Researcher: The target is the flagellar protein FlgN from Myxococcota: MNAEELVRTMRAALESEREAIRRLDREGVTQAAATKEQILTRVHDAPASERPALVAALSDLKIELRQNLLLLAHARDYLREAIELCHPSGRGRLEAKV

The starting binder is a nanobody, numbered sequentially along its chain: QVQLVESGGGSVQPGGSLRLSCVVSGYLFDYYSVGWFRQVPGKGLEWVSGINRILGLTYYADSVKGRFTISQDNAKNTVYLQMNSLKPEDTAMYYCAANFVTVPFNPDRAYWGKGTQVTVSS

Modelled complex:
Amino acid sequence: MNAEELVRTMRAALESEREAIRRLDREGVTQAAATKEQILTRVHDAPASERPALVAALSDLKIELRQNLLLLAHARDYLREAIELCHPSGRGRLEAKV
Amino acid sequence: QVQLVESGGGSVQPGGSLRLSCVVSGYLFDYYSVGWFRQVPGKGLEWVSGINRILGLTYYADSVKGRFTISQDNAKNTVYLQMNSLKPEDTAMYYCAANFVTVPFNPDRAYWGKGTQVTVSS
């Protein structure tokens, strides 16, 4: 994956996420999150010689990532299960895979 | 890949203090939330505290609010849990976990440390 492909695929995922948030679509938000995680995994696995360009490309997208996180935070009452909260939703404790 | 290493656990008397550290290795650390969890043997995992690194927001379980403080040092890629006024019920194995900040928290998709033991007893 090169930097151009990274920017294109991440931006597409962020746009899909924004549309899902606007529709209050919990499954769409979850799918976009999985796509973004897959992209980050490909950056982690990239050859060391290619990583600086990929990291720079992600840095250029940080504003869009932050904007989507803020939209999720504002929608949290409806999308509670789809938003990562460091505070439990009131269902009890998580079971950890250790 | 992301790896987490906890440290700072130990034994302390009730009312004492400890500071836990979670060193996160790897790059892209700015894009992860970090949380502290604890587990008593034979019990489920309990969420303790968390920090959203992009928004700069911190969160606490009611049981530790006012006694524990989560903080970070971005230059060291480290998240701290300052634990004051420790009680016997705070005795547990403490884990830090990291998840990409724009995804729902999912234990199967989170990176976990190996844990550090905290024991509060007379």

Where is the site?

Modeller: On a largely helical surface, roughly from the target's Ala33 to Arg76, though the starting nanobody has no reliable placement. Every structure and outcome here is computed, with no experimental confirmation. Mutations are always in the binder, and the residues it touches are the target's.

Researcher: The first step makes Y31F in CDR1 and V103L in CDR3, with no dependable earlier contacts to compare. Is it predicted to be an improvement?

Modeller: Yes, and it becomes the working design. A pose emerges, with Phe31 against Leu58, Ser59, Lys62 and Leu65, and Leu103 against Ala33, Lys36 and Glu37. Both probably supply useful nonpolar packing, but their effects can't be separated.

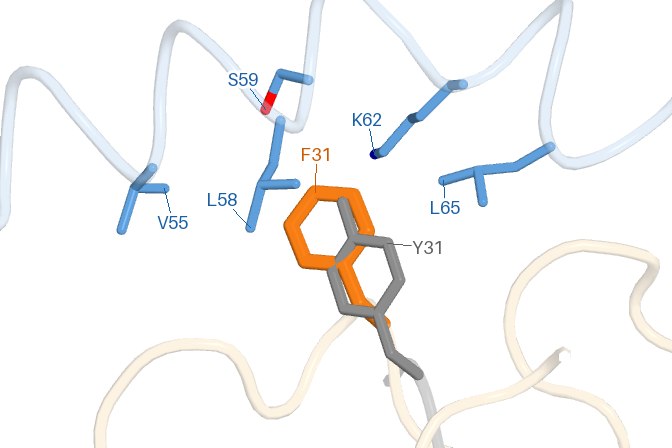
Y31F near the target's Leu58, Lys62 and Leu65, with the old side chain gray, the new one orange and target residues blue. Throughout, dashed lines are the polar contacts of just the one model drawn; the description keeps to bonds found in a majority of the models.

Researcher: Leu55 in CDR2 rests on Leu69 and Leu70, and Phe100 in CDR3 on Leu40 and Leu65. Should L55Y with F100V be avoided?

Modeller: Yes, predicted binding drops. The pose becomes uncertain. Tyrosine may crowd one leucine patch, or valine may underfill the other.

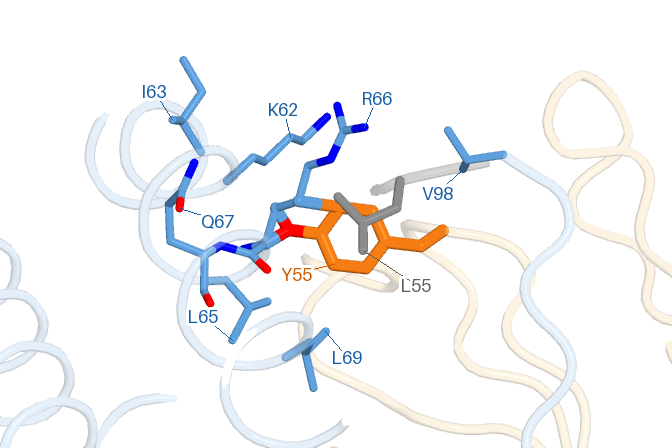
L55Y near the target's Arg66 and Leu69.

Researcher: Tyr27 in CDR1 touches Val43, His44, Arg51 and Val55 and hydrogen-bonds to Val43's backbone. Ile54 in CDR2 touches Lys62, Arg66 and Leu69. Does Y27V with I54L enhance binding?

Modeller: No, modelled binding is essentially unaltered, so neither is kept. Val27 retains only His44 and Arg51. Leu54 trades Leu69 for Leu65 and adds a backbone hydrogen bond to Arg66, while the binder's Leu28 gains Leu40 and Val43. Gains and losses may cancel.

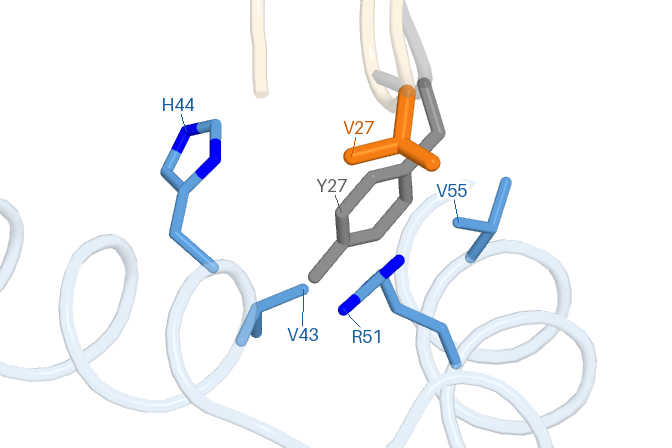
Y27V near the target's Val43, His44, Arg51 and Val55.

Researcher: Phe100 covers Leu40 and Leu65, and its CDR3 neighbour Phe105 touches Leu94. What's the verdict on F100R with F105P?

Modeller: Unfavorable: much weaker predicted binding. No credible pose remains. Arginine would put a charge against leucines, and proline restricts the loop, so either could contribute.

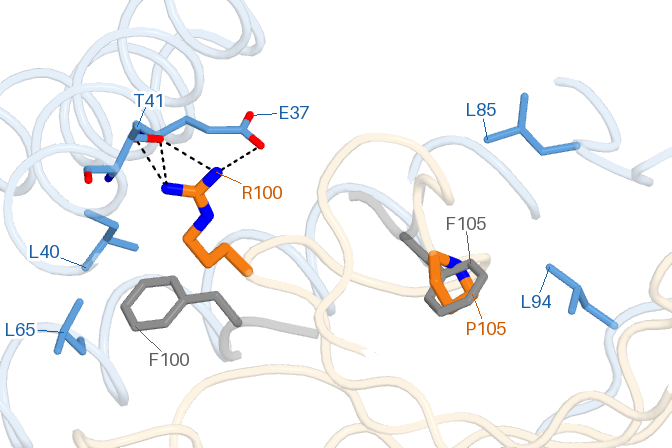
F100R and F105P near the target's Leu40, Leu65 and Leu94.

Researcher: Leu103 meets Ala33, Lys36 and Glu37, while Tyr111 in CDR3 grazes His44. Would L103K with Y111L improve on the working design?

Modeller: No, it is a predicted setback. The placement turns unreliable. Lysine might pair with Glu37, but it would also approach Lys36, and losing the ring at 111 may matter too.

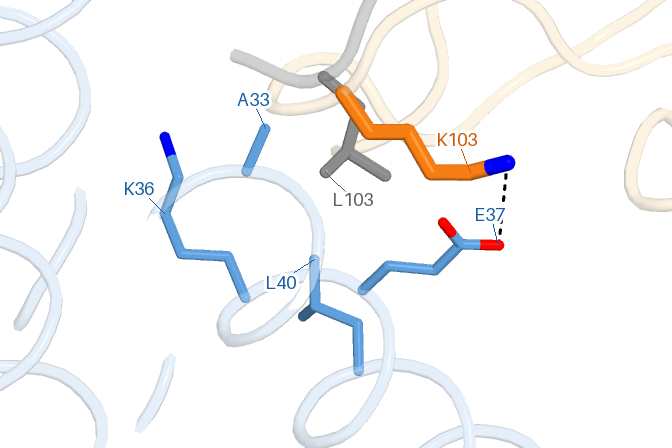
L103K near the target's Ala33, Lys36 and Glu37.

Researcher: Tyr27 lies along Val43, His44, Arg51 and Val55, Leu103 sits by Lys36, and Asn106 in CDR3 has no lasting contact. Should we avoid combining Y27R, L103R and N106D?

Modeller: Yes, computed binding falls. The binder finds no settled position. The arginines could be repelled by Arg51 and Lys36, though three simultaneous mutations obscure the cause.

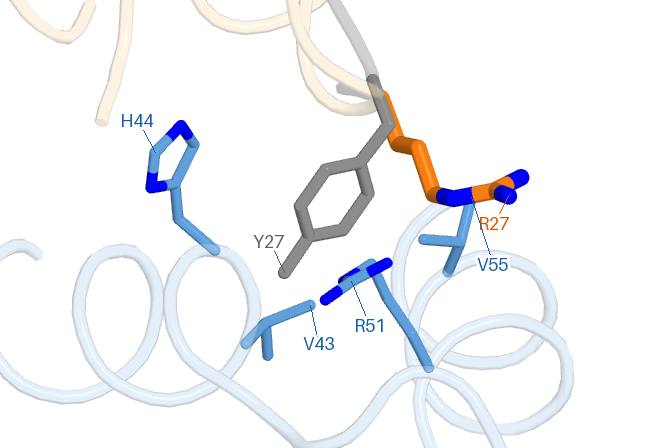
Y27R near the target's Val43, His44 and Arg51.

Researcher: In CDR3, Thr102 hydrogen-bonds to Lys36 through backbone and side chain and touches Leu69. Pro107 has no regular partner. Does T102W with P107V strengthen binding?

Modeller: No, it is expected to weaken it. The pose is no longer trustworthy. Tryptophan replaces a small hydroxyl-bearing side chain with a bulky ring, and removing proline may loosen the loop.

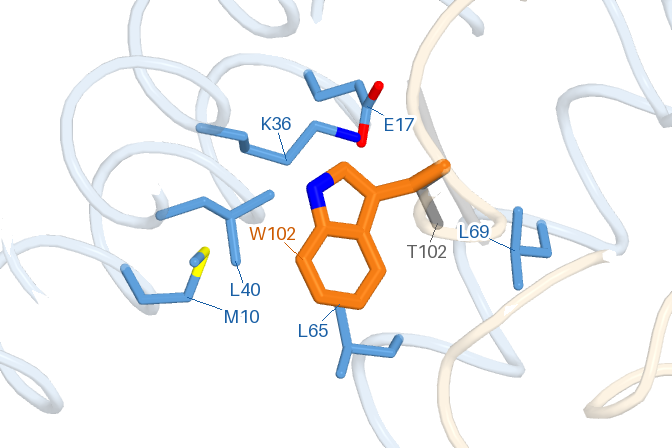
T102W near the target's Lys36, Leu40 and Leu69.

Researcher: Val34 in CDR1 makes no consistent contact, and Pro104 in CDR3 touches Ala33. How do V34I and P104V fare?

Modeller: Indifferently: no real predicted change, and neither is retained. Ile34 still has no partner, while Val104 reaches Ile83 in a shifted pose. The binder's Asp30 gains a salt bridge to Lys62, but Thr102 loses Leu69 and its backbone bond to Lys36, which looks like an even trade.

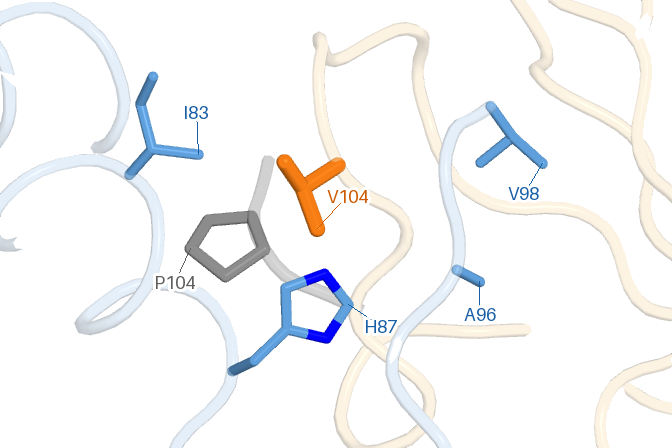
P104V near the target's Ile83 and His87, with the old binder laid onto the new pose.

Researcher: Leu28 in CDR1 nestles against His44, Val55 and Leu58, and Leu103 against Ala33, Lys36 and Glu37. Is L28A with L103D an improvement?

Modeller: No, it is a large predicted loss. There is no dependable pose. Alanine probably leaves a gap, and aspartate brings negative charge near Glu37.

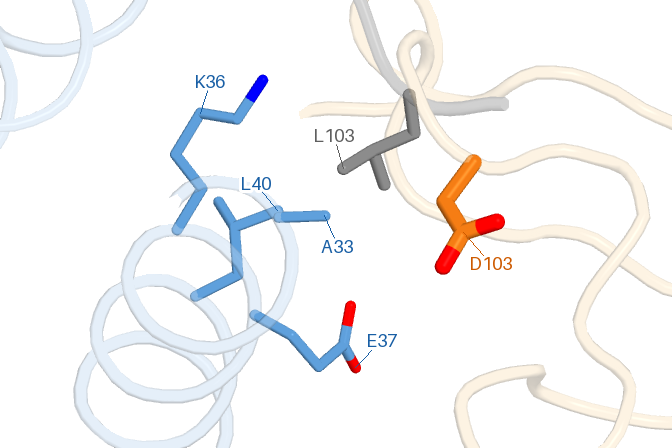
L103D near the target's Ala33, Lys36 and Glu37.

Researcher: Phe31 contacts Leu58, Ser59, Lys62 and Leu65, while Asn106 lacks a partner. Should F31Y with N106R be avoided?

Modeller: Not necessarily; it is predicted to be neutral, and the working design stays. The pose shifts, with Tyr31 keeping most of the packing and hydrogen-bonding to Ser59's backbone. Arg106 only brushes Glu37, and Tyr27 loses its bond to Val43. Either ring seems acceptable at 31.

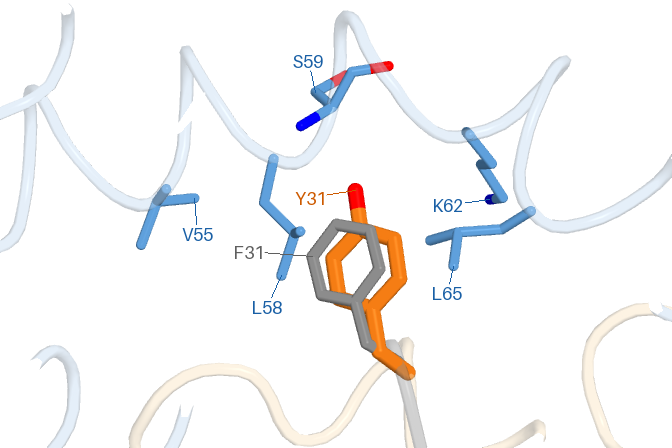
F31Y near the target's Leu58, Ser59, Lys62 and Leu65.

Researcher: Arg53 in CDR2 has no persistent contact, Ile54 touches Lys62, Arg66 and Leu69, and Pro104 touches Ala33. Do R53I, I54L and P104V together enhance binding?

Modeller: Yes, greatly in the prediction, and all three enter the working design. The binder repositions. Leu54 keeps isoleucine's partners and adds Leu65 and a backbone hydrogen bond to Arg66, so leucine's shape may fit better. Ile53 and Val104 make no lasting contact. I54L and P104V each appeared in neutral pairs, so R53I or the combination may matter, in a way the contacts don't explain.

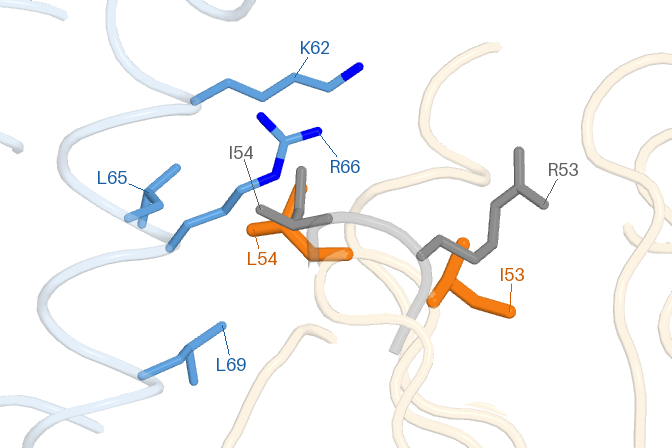
I54L and R53I near the target's Lys62, Leu65, Arg66 and Leu69.

Researcher: Leu28 now touches Val43 and His44, and Phe105 touches Val98. What's the verdict on L28I with F105P?

Modeller: Favorable: much stronger predicted binding, making this the working design. In a shifted pose, Ile28 adds Leu40 and Leu58, while Pro105 has no steady partner. The binder's Ser25 gains hydrogen bonds to His44, and its Asn99 one to Glu37. Isoleucine may fill the hydrophobic patch better, and proline may shape CDR3. Proline's acceptance here also casts suspicion on F100R in their earlier pairing.

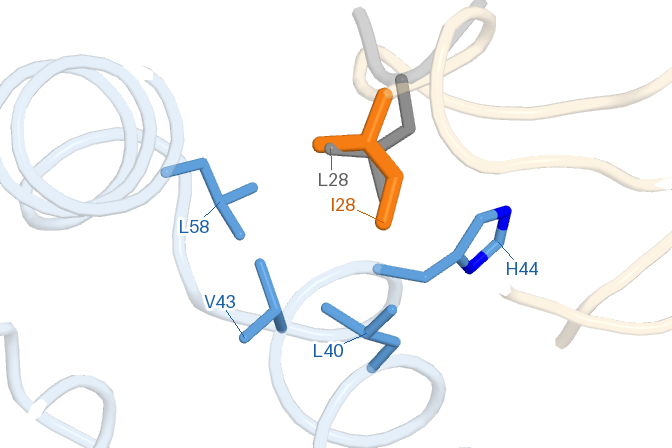
L28I near the target's Leu40, Val43, His44 and Leu58.

Researcher: Leu55 lies on Arg66, Leu69 and Leu70, and Leu103 now on Leu69, Leu72, Ala73 and Arg76. Is L55I with L103F an improvement?

Modeller: No, it is predicted to be far worse. Ile55 misses Leu70, and Phe103 exchanges Leu69 for Ile83. The pose moves and Ser25 loses its bonds to His44, perhaps because the larger ring displaces the binder.

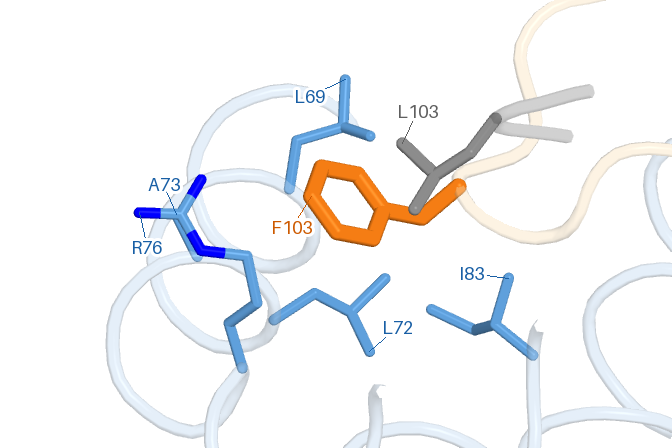
L103F near the target's Leu69, Leu72, Arg76 and Ile83.

Researcher: Phe31 and Leu54 share Lys62 and Leu65, with Phe31 also on Leu58 and Leu54 on Arg66 and Leu69. Arg109 in CDR3 touches Ala33 and forms a salt bridge with Glu37. Should F31N, L54Y and R109I together be avoided?

Modeller: Yes, expected binding drops sharply. No convincing pose survives. Losing a ring, crowding position 54 and removing a charge pair are all plausible causes.

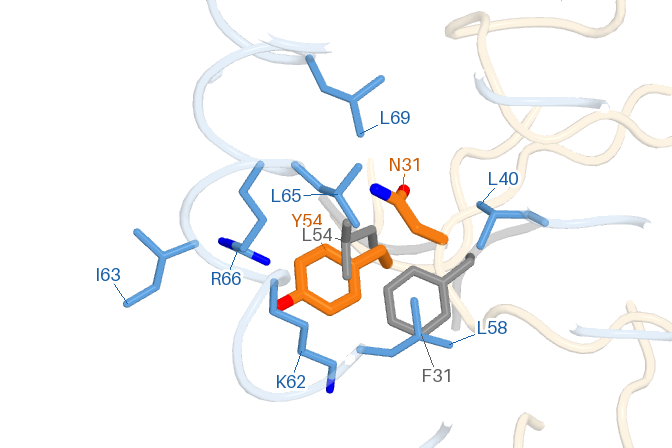
L54Y and F31N near the target's Leu58, Lys62, Leu65 and Arg66, with the variant laid onto the earlier design's pose.

Researcher: Ile28 touches Leu40, Val43, His44 and Leu58, and Tyr111 hydrogen-bonds to Thr41. Does I28L with Y111D enhance binding?

Modeller: No, it reduces modelled binding. Leu28 reaches only Val55 and Leu58, Asp111 has no stable partner, and the binder's Val2 and Ser25 release His44. This fits a preference for isoleucine at 28, though the lost tyrosine bond could also explain it.

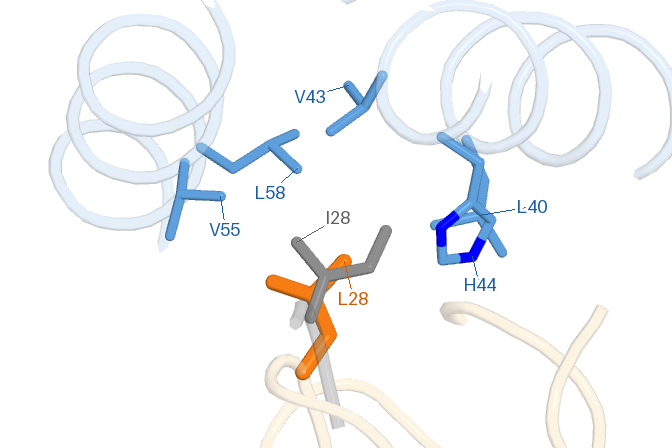
I28L near the target's Leu40, Val43, His44, Val55 and Leu58.

Researcher: Leu55 spans Arg66, Leu69 and Leu70. Phe100 now covers Glu37, Leu40, Thr41 and His44, with a backbone bond to Glu37. What's the verdict on L55A with F100V?

Modeller: Unfavorable: far weaker computed binding. The pose shifts, leaving Ala55 with only Leu69, and Val100 with Glu37 and Leu40 but no backbone bond. Both side chains are probably too small to cover their patches.

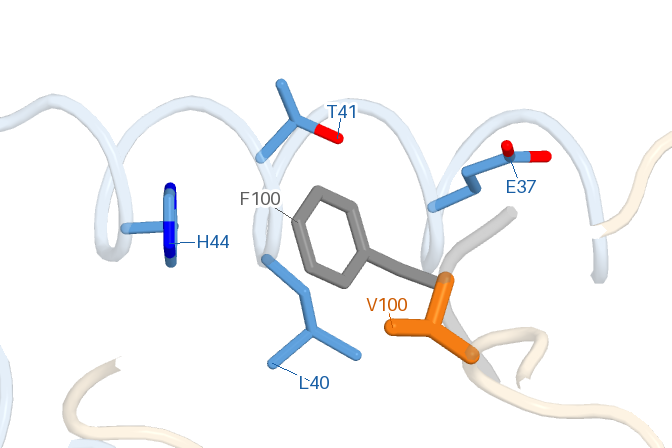
F100V near the target's Glu37, Leu40, Thr41 and His44.

Researcher: Tyr32 in CDR1 skims His44, and Leu55 has those same three partners. Would Y32F with L55I improve the design?

Modeller: No, the predictions are roughly equal, so neither is adopted. Phe32 settles against His44, Ile55 again misses Leu70, and the binder's Asn52 picks up Leu69. Isoleucine seems tolerable at 55, which points to L103F in the earlier loss, unless Y32F compensates here.

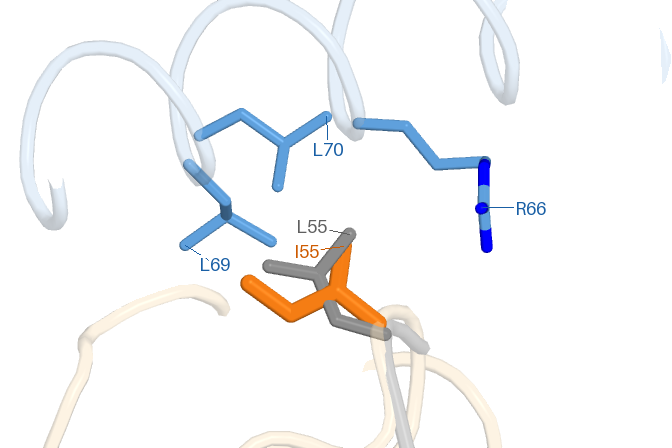
L55I near the target's Arg66, Leu69 and Leu70.

Researcher: Thr58 in CDR2 has no regular contact, Phe100 stretches from Glu37 to His44, and Leu103 from Leu69 to Arg76. Should T58R with F100N and L103Y be avoided?

Modeller: Yes, predicted binding falls steeply. The placement becomes uncertain. Asparagine probably cannot replace the ring's packing, and tyrosine may be too bulky at 103, but no mutation is isolated.

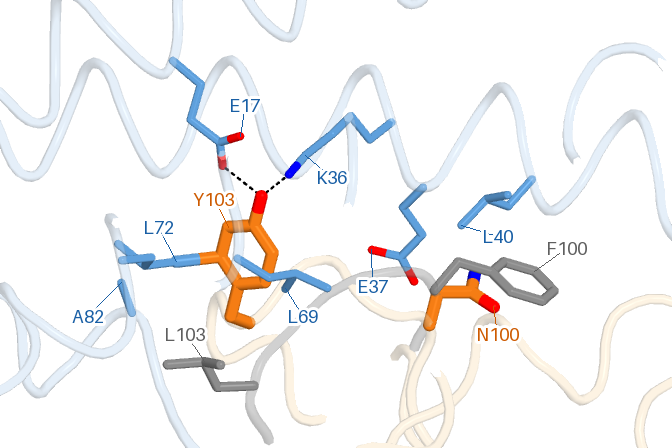
L103Y and F100N near the target's Glu37, Leu40, Leu69 and Leu72.

Researcher: Which design is best overall?

Modeller: The one carrying L28I, Y31F, R53I, I54L, V103L, P104V and F105P. It has a confidently modelled interface and is predicted to bind far better than the start: QVQLVESGGGSVQPGGSLRLSCVVSGYIFDFYSVGWFRQVPGKGLEWVSGINILLGLTYYADSVKGRFTISQDNAKNTVYLQMNSLKPEDTAMYYCAANFVTLVPNPDRAYWGKGTQVTVSS

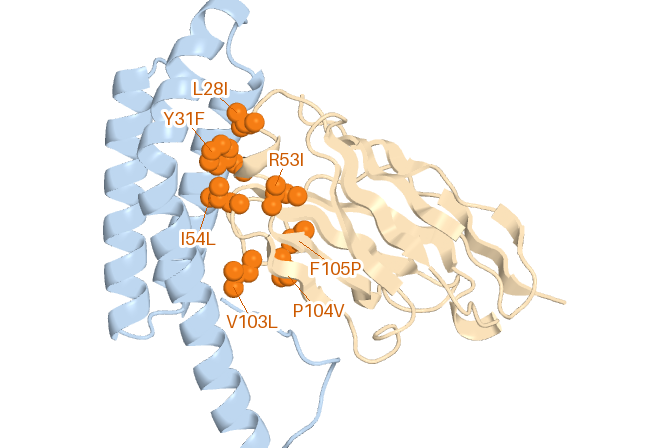
The final complex, with the target pale blue, the binder pale orange and side chains that differ from the start as orange spheres.

Researcher: What does this target want from a binder?

Modeller: The predictions favor well-fitted hydrophobic side chains along its helices. In CDR1, that means Ile28 on Leu40, Val43, His44 and Leu58, and an aromatic ring at 31 on Leu58, Lys62 and Leu65, with Tyr27 alongside at Val43 and Arg51. In CDR2, they favor Leu54 across Lys62 to Leu69, and leucine or perhaps isoleucine at 55. In CDR3, Phe100 covers Leu40 to His44, Val101 meets Lys36, Leu40 and Leu65, and Leu103 lies on Leu69 to Arg76.

Polar contacts complete the modelled interface: the binder's Ser25 with His44, Asp30 with Lys62, Asn99 and Arg109 with Glu37, and Tyr111 with Thr41.

The predictions disfavor charged or aromatic residues at 103, smaller or polar ones at 100, alanine at 28 or 55, and tyrosine at 54 or 55. Since every step combines mutations, these preferences for individual positions remain inferences.